Researcher: An arginine stands out from a helix near the start of our target, a bacterial Cys-tRNA(Pro)/Cys-tRNA(Cys) deacylase.

The target sequence is MGKKQKTNAVRILEQQKISFDLIEYDLSGDQVDGVTVANKIGYPVFVVYKTLLVTAGTNKYFVCIIPVDKELDLKSVAKVVGEKKVELLSLKDLLPTTGYIRGGCSPIGMKKLFPTIIDESAQNLDYIIVSGGKIGLQVKLAVPNLLKMTKGKLTSISKKKSD

The starting minibinder is SLYKNLSEEEKEEYKEEIREEMKDQLKDLAKIYKQQYAELEEEVKGMSKKKRKKAYRAFYRQARRDVRIYKKIFEEMLKGVDNQ

This is the structural model for those sequences.
Amino acid sequence: MGKKQKTNAVRILEQQKISFDLIEYDLSGDQVDGVTVANKIGYPVFVVYKTLLVTAGTNKYFVCIIPVDKELDLKSVAKVVGEKKVELLSLKDLLPTTGYIRGGCSPIGMKKLFPTIIDESAQNLDYIIVSGGKIGLQVKLAVPNLLKMTKGKLTSISKKKSD
Amino acid sequence: SLYKNLSEEEKEEYKEEIREEMKDQLKDLAKIYKQQYAELEEEVKGMSKKKRKKAYRAFYRQARRDVRIYKKIFEEMLKGVDNQ
């Protein structure tokens, strides 16, 4: 447990003078799912979002931000982005594409600004919680500010998890 | 640029932050590989000896590649501080 360290996401938020709260949580050894993260940080599950990448081929990447307790609806994403088909980016490609590792992928501060879609469920939230760019780090900020920073748009792109 | 108009002292402070972030994130990457290795061990239980060997070799190749890419990303960030 050293001094608090900054990620690229945090540096960009500070540089652009965006109001945010930084929330840390202890990993307790094992990797955890997003619902467990929500419980660990003491926030409702419905304000905690995960960042997923999809691809439609070489150099066609899209950022999808959906609630941690939902699945990405790939057909809806394909329709929204005007592609025939999209698929989840493989884990081996996450780091070279985004600059972030699994469990620490922030929609803020990727290597490039990719087209970004935030699930419509976020539309009326007072705040949203997303990864801060490393495992064990979350950032809480206003939804309009996340939209501005990502140049994102709100659309329905999530579905209930399968049993 | 994130680093526009920094004094030389401020540039060195940012570079040290970036170096500390790299160290911390490499430790996190190692934790991810530890978990993925455990998952791989379960996955390979039904494989032939030849397939298991190939799977482990691919795992270590990917891990070395990711460490190399990560270090390169941070080296580019350090260059960005100097090349304002």
């Amino acid at each position: 447990m050293g001094k608090k360290q900054k990620t690229n996401a945090v540096r960009i938020l500070e540089q652009q003078k965006i109001s945010f709260d930084l929330i840390e949580y202890d990993l307790s050894g094992d990797q955890v799912d997003g619902v467990t993260v929500a419980n660990k940080i003491g926030y409702p599950v419905f304000v905690v979002y995960k960042t997923l990448l999809v691809t439609a081929g070489t150099n066609k990447y899209f950022v999808c931000i959906i609630p941690v307790d939902k699945e990405l609806d790939l057909k809806s994403v394909a329709k929204v982005v005007g592609e025939k088909k999209v698929e989840l980016l493989s884990l081996k490609d996450l780091l070279p594409t985004t600059g972030y590792i699994r469990g620490g992928c922030s929609p803020i501060g990727m290597k490039k600004l990719f087209p970004t879609i935030i699930d419509e469920s976020a539309q009326n939230l007072d705040y949203i919680i997303v990864s801060g760019g490393k495992i064990g780090l979350q950032v809480k900020l206003a939804v309009p500010n996340l939209l501005k920073m990502t140049k994102g748009k709100l659309t329905s792109i999530s579905k209930k998890k399968s049993d | 640029s994130l680093y526009k108009n920094l004094s030389e002292e401020e540039k060195e402070e940012y570079k040290e932050e970036i170096r500390e972030e790299m160290k911390d994130q490499l430790k996190d990457l190692a934790k991810i590989y530890k978990q993925q290795y455990a998952e791989l061990e379960e996955e390979v239980k039904g494989m032939s000896k030849k397939k298991r060997k190939k799977a482990y070799r691919a795992f270590y190749r990917q891990a070395r590649r990711d460490v190399r890419i990560y270090k390169k990303i941070f080296e580019e960030m350090l260059k960005g501080v100097d090349n304002q």

Modeller: That is target R11, and the binder lays two helices across the site. All structures and binding effects here are computed, not measured. Each step alters the parent, the best design so far. Replaced residues are the binder's, and their contact partners are the target's.

Researcher: What about E20G and K31S, in the first helix? E20 has no lasting partner, and K31 grazes target L27.

Modeller: Predicted affinity is lower, and the model cannot place the binder reliably. The contacts don't explain this, though glycine may loosen the helix.

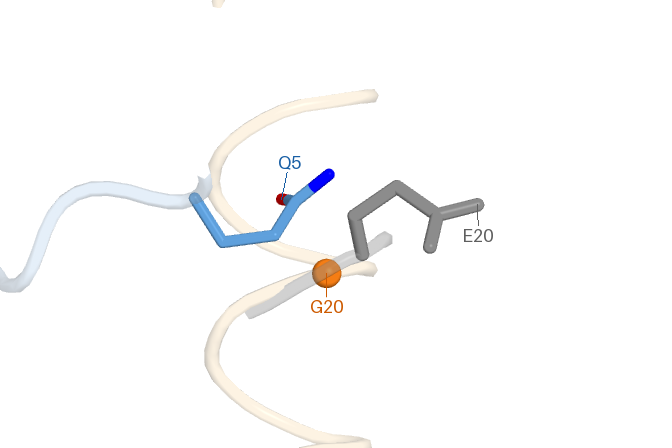
E20G near target Q5, with old side chains gray, new ones orange and target residues blue. Throughout, dashed lines are the polar contacts of just the one model drawn; the text counts only contacts that most of the models share.

Researcher: E17D and D28A, on that same helix? E17 forms a salt bridge with target K6, and D28 rests against I135.

Modeller: Predicted affinity is much higher, and this becomes the parent. D17 still touches K6 but now bridges to R11, while A28 skims I101. Binder L2 and Y14 gain hydrogen bonds to target Q15. The shorter acid may fit R11 better, or removing a charge beside I135 may help.

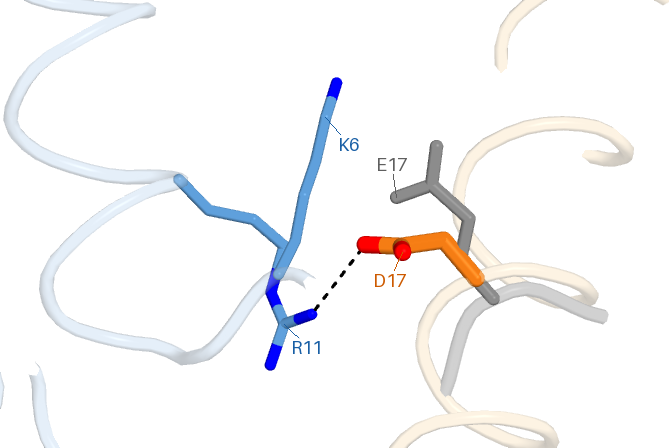
E17D with target K6 and R11.

Researcher: D24E, plus I69V in the second helix? D24 hydrogen-bonds to target Q5, and I69 contacts L95 and P96.

Modeller: It scores level with the parent, which stays. E24 pairs with K134 and V69 keeps only P96, so gains and losses may cancel.

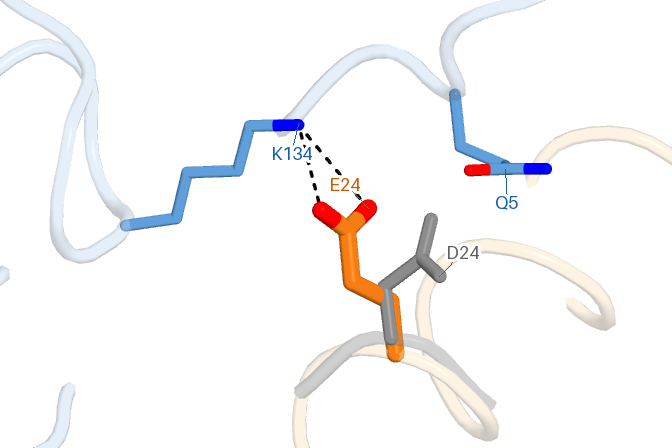
D24E with target Q5 and K134.

Researcher: I18Y and D66N, one per helix? I18 brushes target R11, and D66 brushes L95.

Modeller: That is far less likely to bind, by the model, with no dependable placement. Tyrosine might crowd R11.

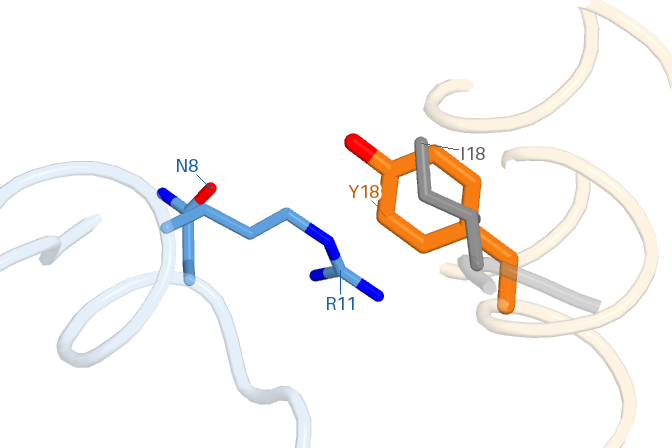
I18Y with target N8 and R11.

Researcher: And D66N with Q62D? Nearby Q62 just reaches target K92.

Modeller: Predicted affinity is about unchanged, so the parent stands. N66 settles against L95, D62 has no regular partner, and some hydrophobic contacts go. With D66N tolerated here, I18Y looks the likelier cause of the previous drop.

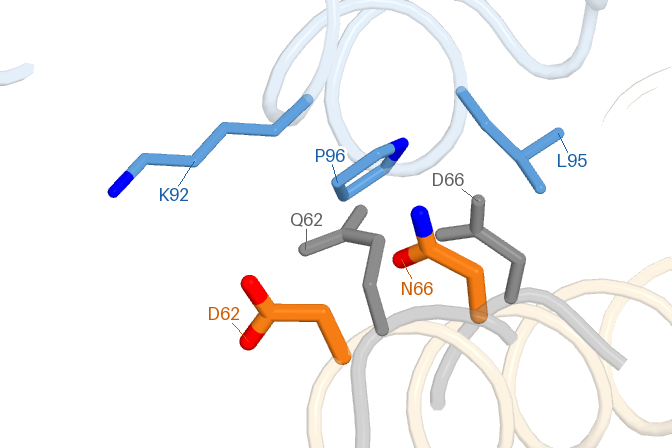
D66N and Q62D with target K92, L95 and P96.

Researcher: Q25S and Y70I? Q25 hydrogen-bonds to the target's G133 backbone and touches K134. Y70 lies against L95 and I101.

Modeller: This is a poorer predicted binder. I70 keeps both partners, but S25 only grazes I101, and binder I32 loses I101 and I135. Serine is probably too short to reach G133, though the lost ring could matter too.

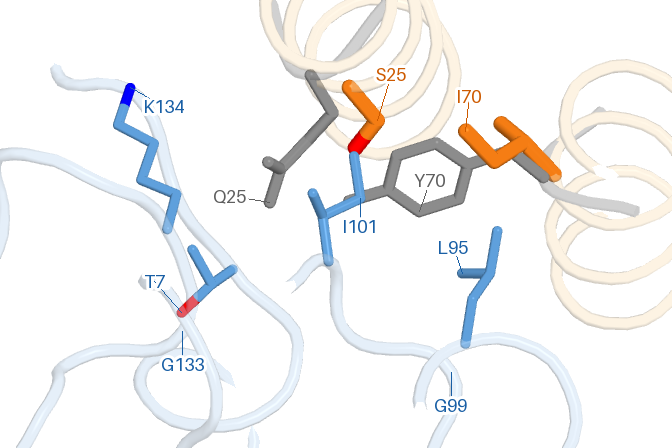
Y70I and Q25S with target L95, I101, G133 and K134.

Researcher: E20Y and E21Q? E20 skims target Q5, while E21 touches T7 and forms a salt bridge with R11.

Modeller: It scores far below the parent, with no trustworthy placement. Glutamine keeps the shape but lacks the charge, presumably weakening the hold on R11. Tyrosine's bulk may contribute.

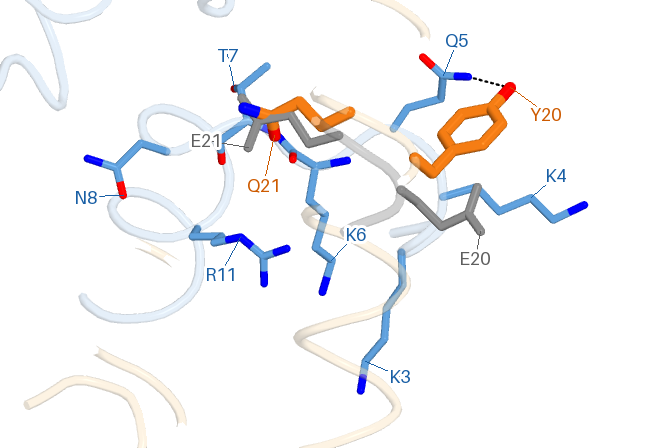
E21Q and E20Y with target Q5, T7 and R11.

Researcher: D66N with M77Y, in the second helix? D66 lightly touches target L95, and M77 lightly touches N8 and R11.

Modeller: This is a better predicted binder, and both replacements carry forward. Y77 leans on N8, N66 leans on L95, and binder Y14 gains a hydrogen bond to target E14. The ring may fill the space beside N8 better. D66N brought no gain earlier, which suggests M77Y without isolating it.

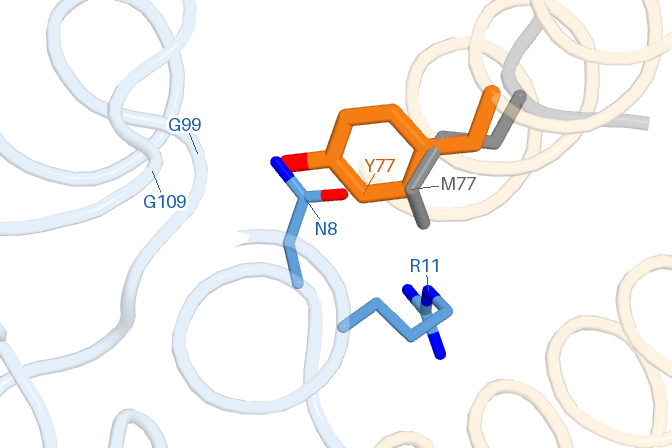
M77Y with target N8 and R11.

Researcher: Q36D and E76N, one per helix? Neither old residue has a consistent partner.

Modeller: It is more likely to bind, by the model, and becomes the parent. D36 forms a salt bridge with target R102, while N76 stays free. Binder L29 regains I101, and N66 hydrogen-bonds to the K92 backbone. The new charge pair is a plausible reason, though the replacements came together.

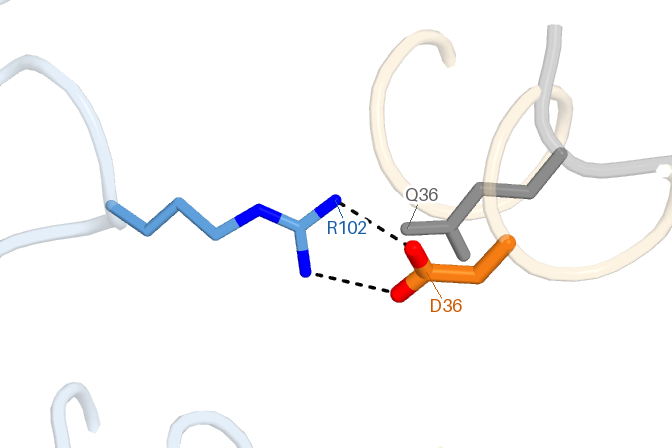
Q36D with target R102.

Researcher: K31R and Q62D? K31 grazes target G29, and Q62 grazes K92.

Modeller: Predicted affinity hardly moves, and the parent stays. Neither new residue holds a contact, so both positions seem peripheral.

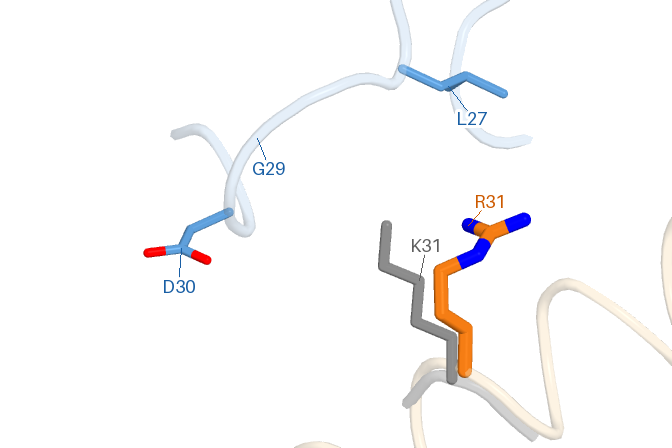
K31R with target L27, G29 and D30.

Researcher: E21K and Q35L? E21 pairs with target R11, and Q35, farther along the helix, brushes D30.

Modeller: Predicted affinity is far lower, and the binder's position is uncertain. Lysine would face R11 with a like charge, although Q35L cannot be excluded.

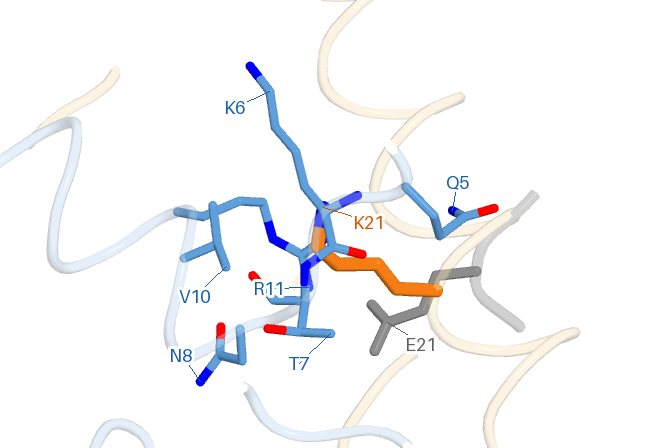
E21K overlaid on the parent's pose, with target T7 and R11.

Researcher: D17R and E21N? Both acids bridge to target R11, and D17 also hydrogen-bonds to the K6 backbone.

Modeller: A much poorer predicted binder results, and its pose shifts. R17 goes to G2 and K3, N21 hydrogen-bonds to K134, and binder L2 and Y3 leave target Q15. Losing both acids probably releases R11.

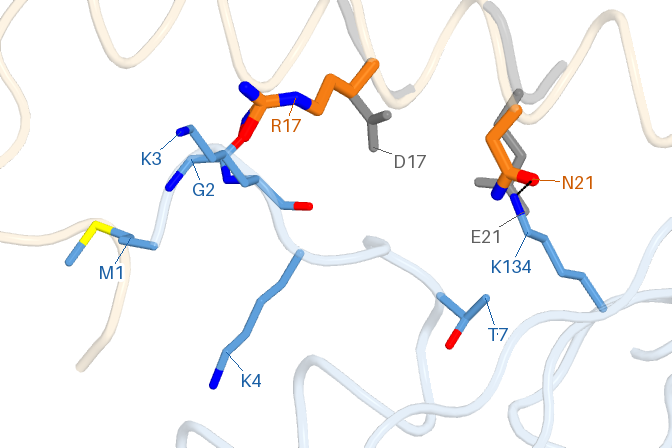
D17R and E21N in overlaid binders, with target G2, K3 and K134.

Researcher: K31R with R52A? K31 skims target G29, and R52, in the second helix, has no regular partner.

Modeller: It scores alongside the parent, which remains. Neither new residue engages the target, and binder N66 loses its hydrogen bond to K92 at no evident cost.

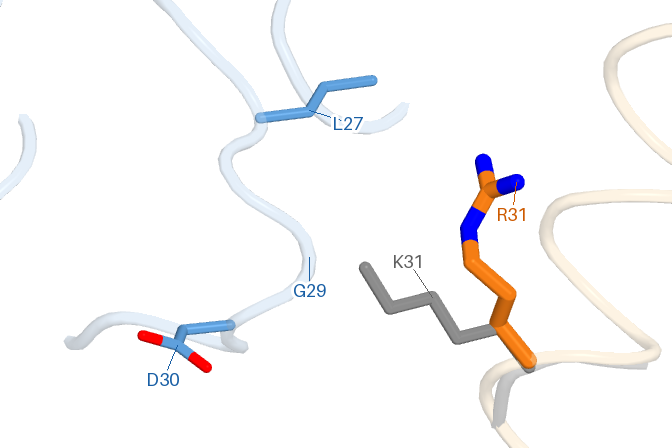
K31R with target L27, G29 and D30.

Researcher: E20S and N66D? E20 just reaches target Q5. N66 touches L95 and bonds to the K92 backbone.

Modeller: It is about as likely to bind, by the model, so neither is kept. S20 hydrogen-bonds to Q5, and D66 retains L95 but loses K92. That bond again seems dispensable, unless S20 compensates.

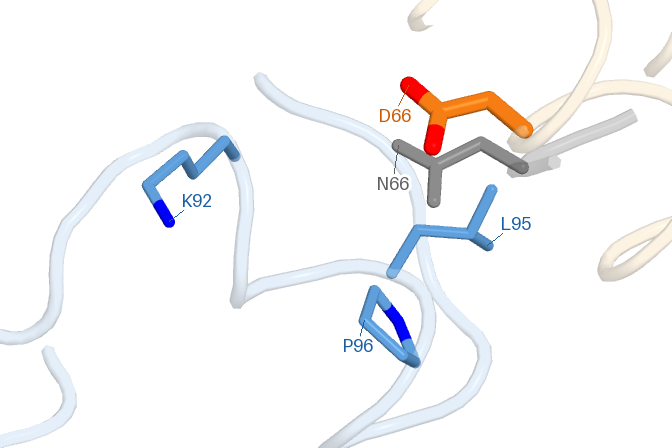
N66D with target K92, L95 and P96.

Researcher: K31R with I69V? K31 brushes target G29, and I69 sits against P96.

Modeller: Predicted affinity is much the same, and the parent holds. R31 stays free, and valine still reaches P96, so isoleucine's extra carbon seems unnecessary.

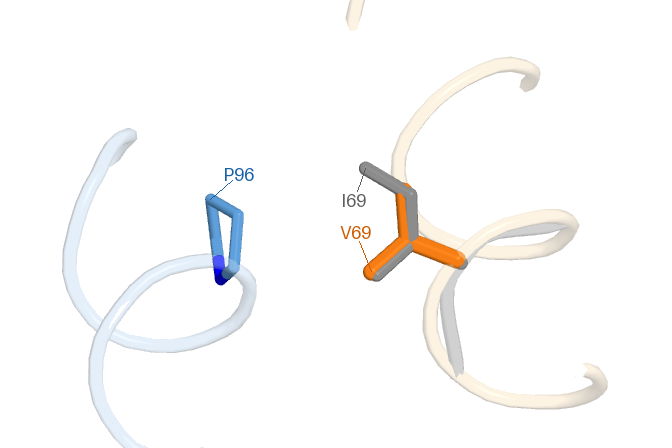
I69V with target P96.

Researcher: L6Y and E21R? L6, in the binder's opening loop, grazes target Q15. E21 meets T7 and R11.

Modeller: It scores far below the parent and docks differently. Y6 has no lasting partner, while R21 lies by F46 and K70 and pairs with D69. Repulsion from R11 plausibly drives it away.

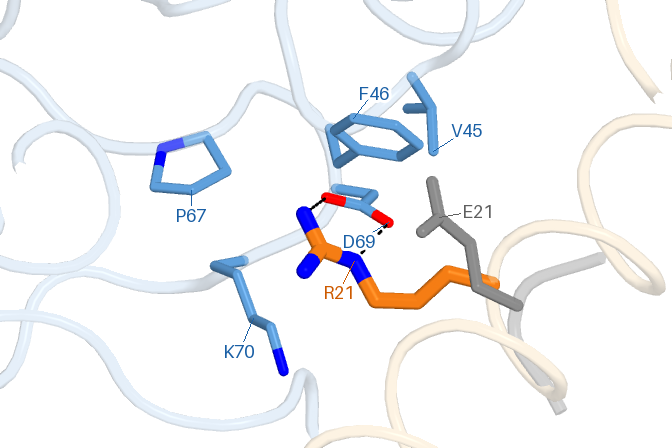
E21R in overlaid binders, with target F46, D69 and K70.

Researcher: E21A and R65H? E21 bridges to target R11, and R65, in the second helix, skims P96.

Modeller: It is far less likely to bind, by the model, and finds no reliable position. Alanine cannot repel R11, so losing the acid may be enough. Every replacement of E21 accompanies a large predicted drop, though always alongside another change.

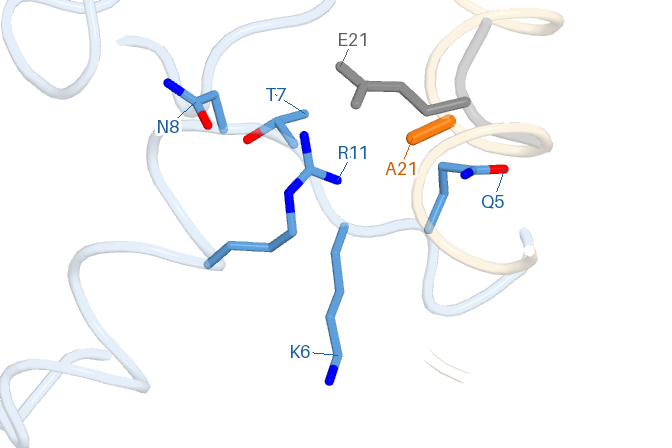
E21A overlaid on the parent's pose, with target T7 and R11.

Researcher: Which design comes out best?

Modeller: The one carrying E17D, D28A, Q36D, D66N, E76N and M77Y. Its predicted affinity is far higher than the starting design's, and its interface is modelled with confidence.

Its sequence is SLYKNLSEEEKEEYKEDIREEMKDQLKALAKIYKQDYAELEEEVKGMSKKKRKKAYRAFYRQARRNVRIYKKIFENYLKGVDNQ

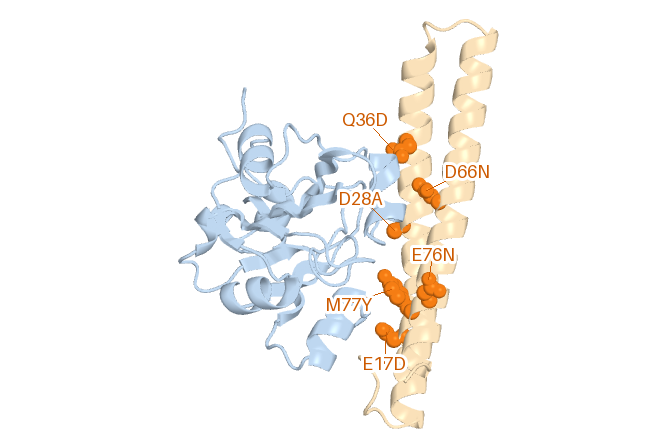
The final complex, with the target pale blue, the binder pale orange and changed side chains as orange spheres.

Researcher: What does this target want from a binder?

Modeller: The predictions favor acids facing its arginines: binder E21 above all and D17 at target R11, and D36 at R102. They favor Q25's long polar reach to the G133 backbone, and hydrophobic side chains at binder 29, 32, 69 and 70 over target L95, P96 and I101. Binder Y77 suits target N8, while L2, Y3 and Y14 gather around Q15.

Binder position 31 tolerates arginine, 62 and 66 aspartate, and 69 valine. The predictions argue against neutral or positive residues at 21 and, more tentatively, against bulk at 18, glycine at 20 and shrinking 25 and 70 together.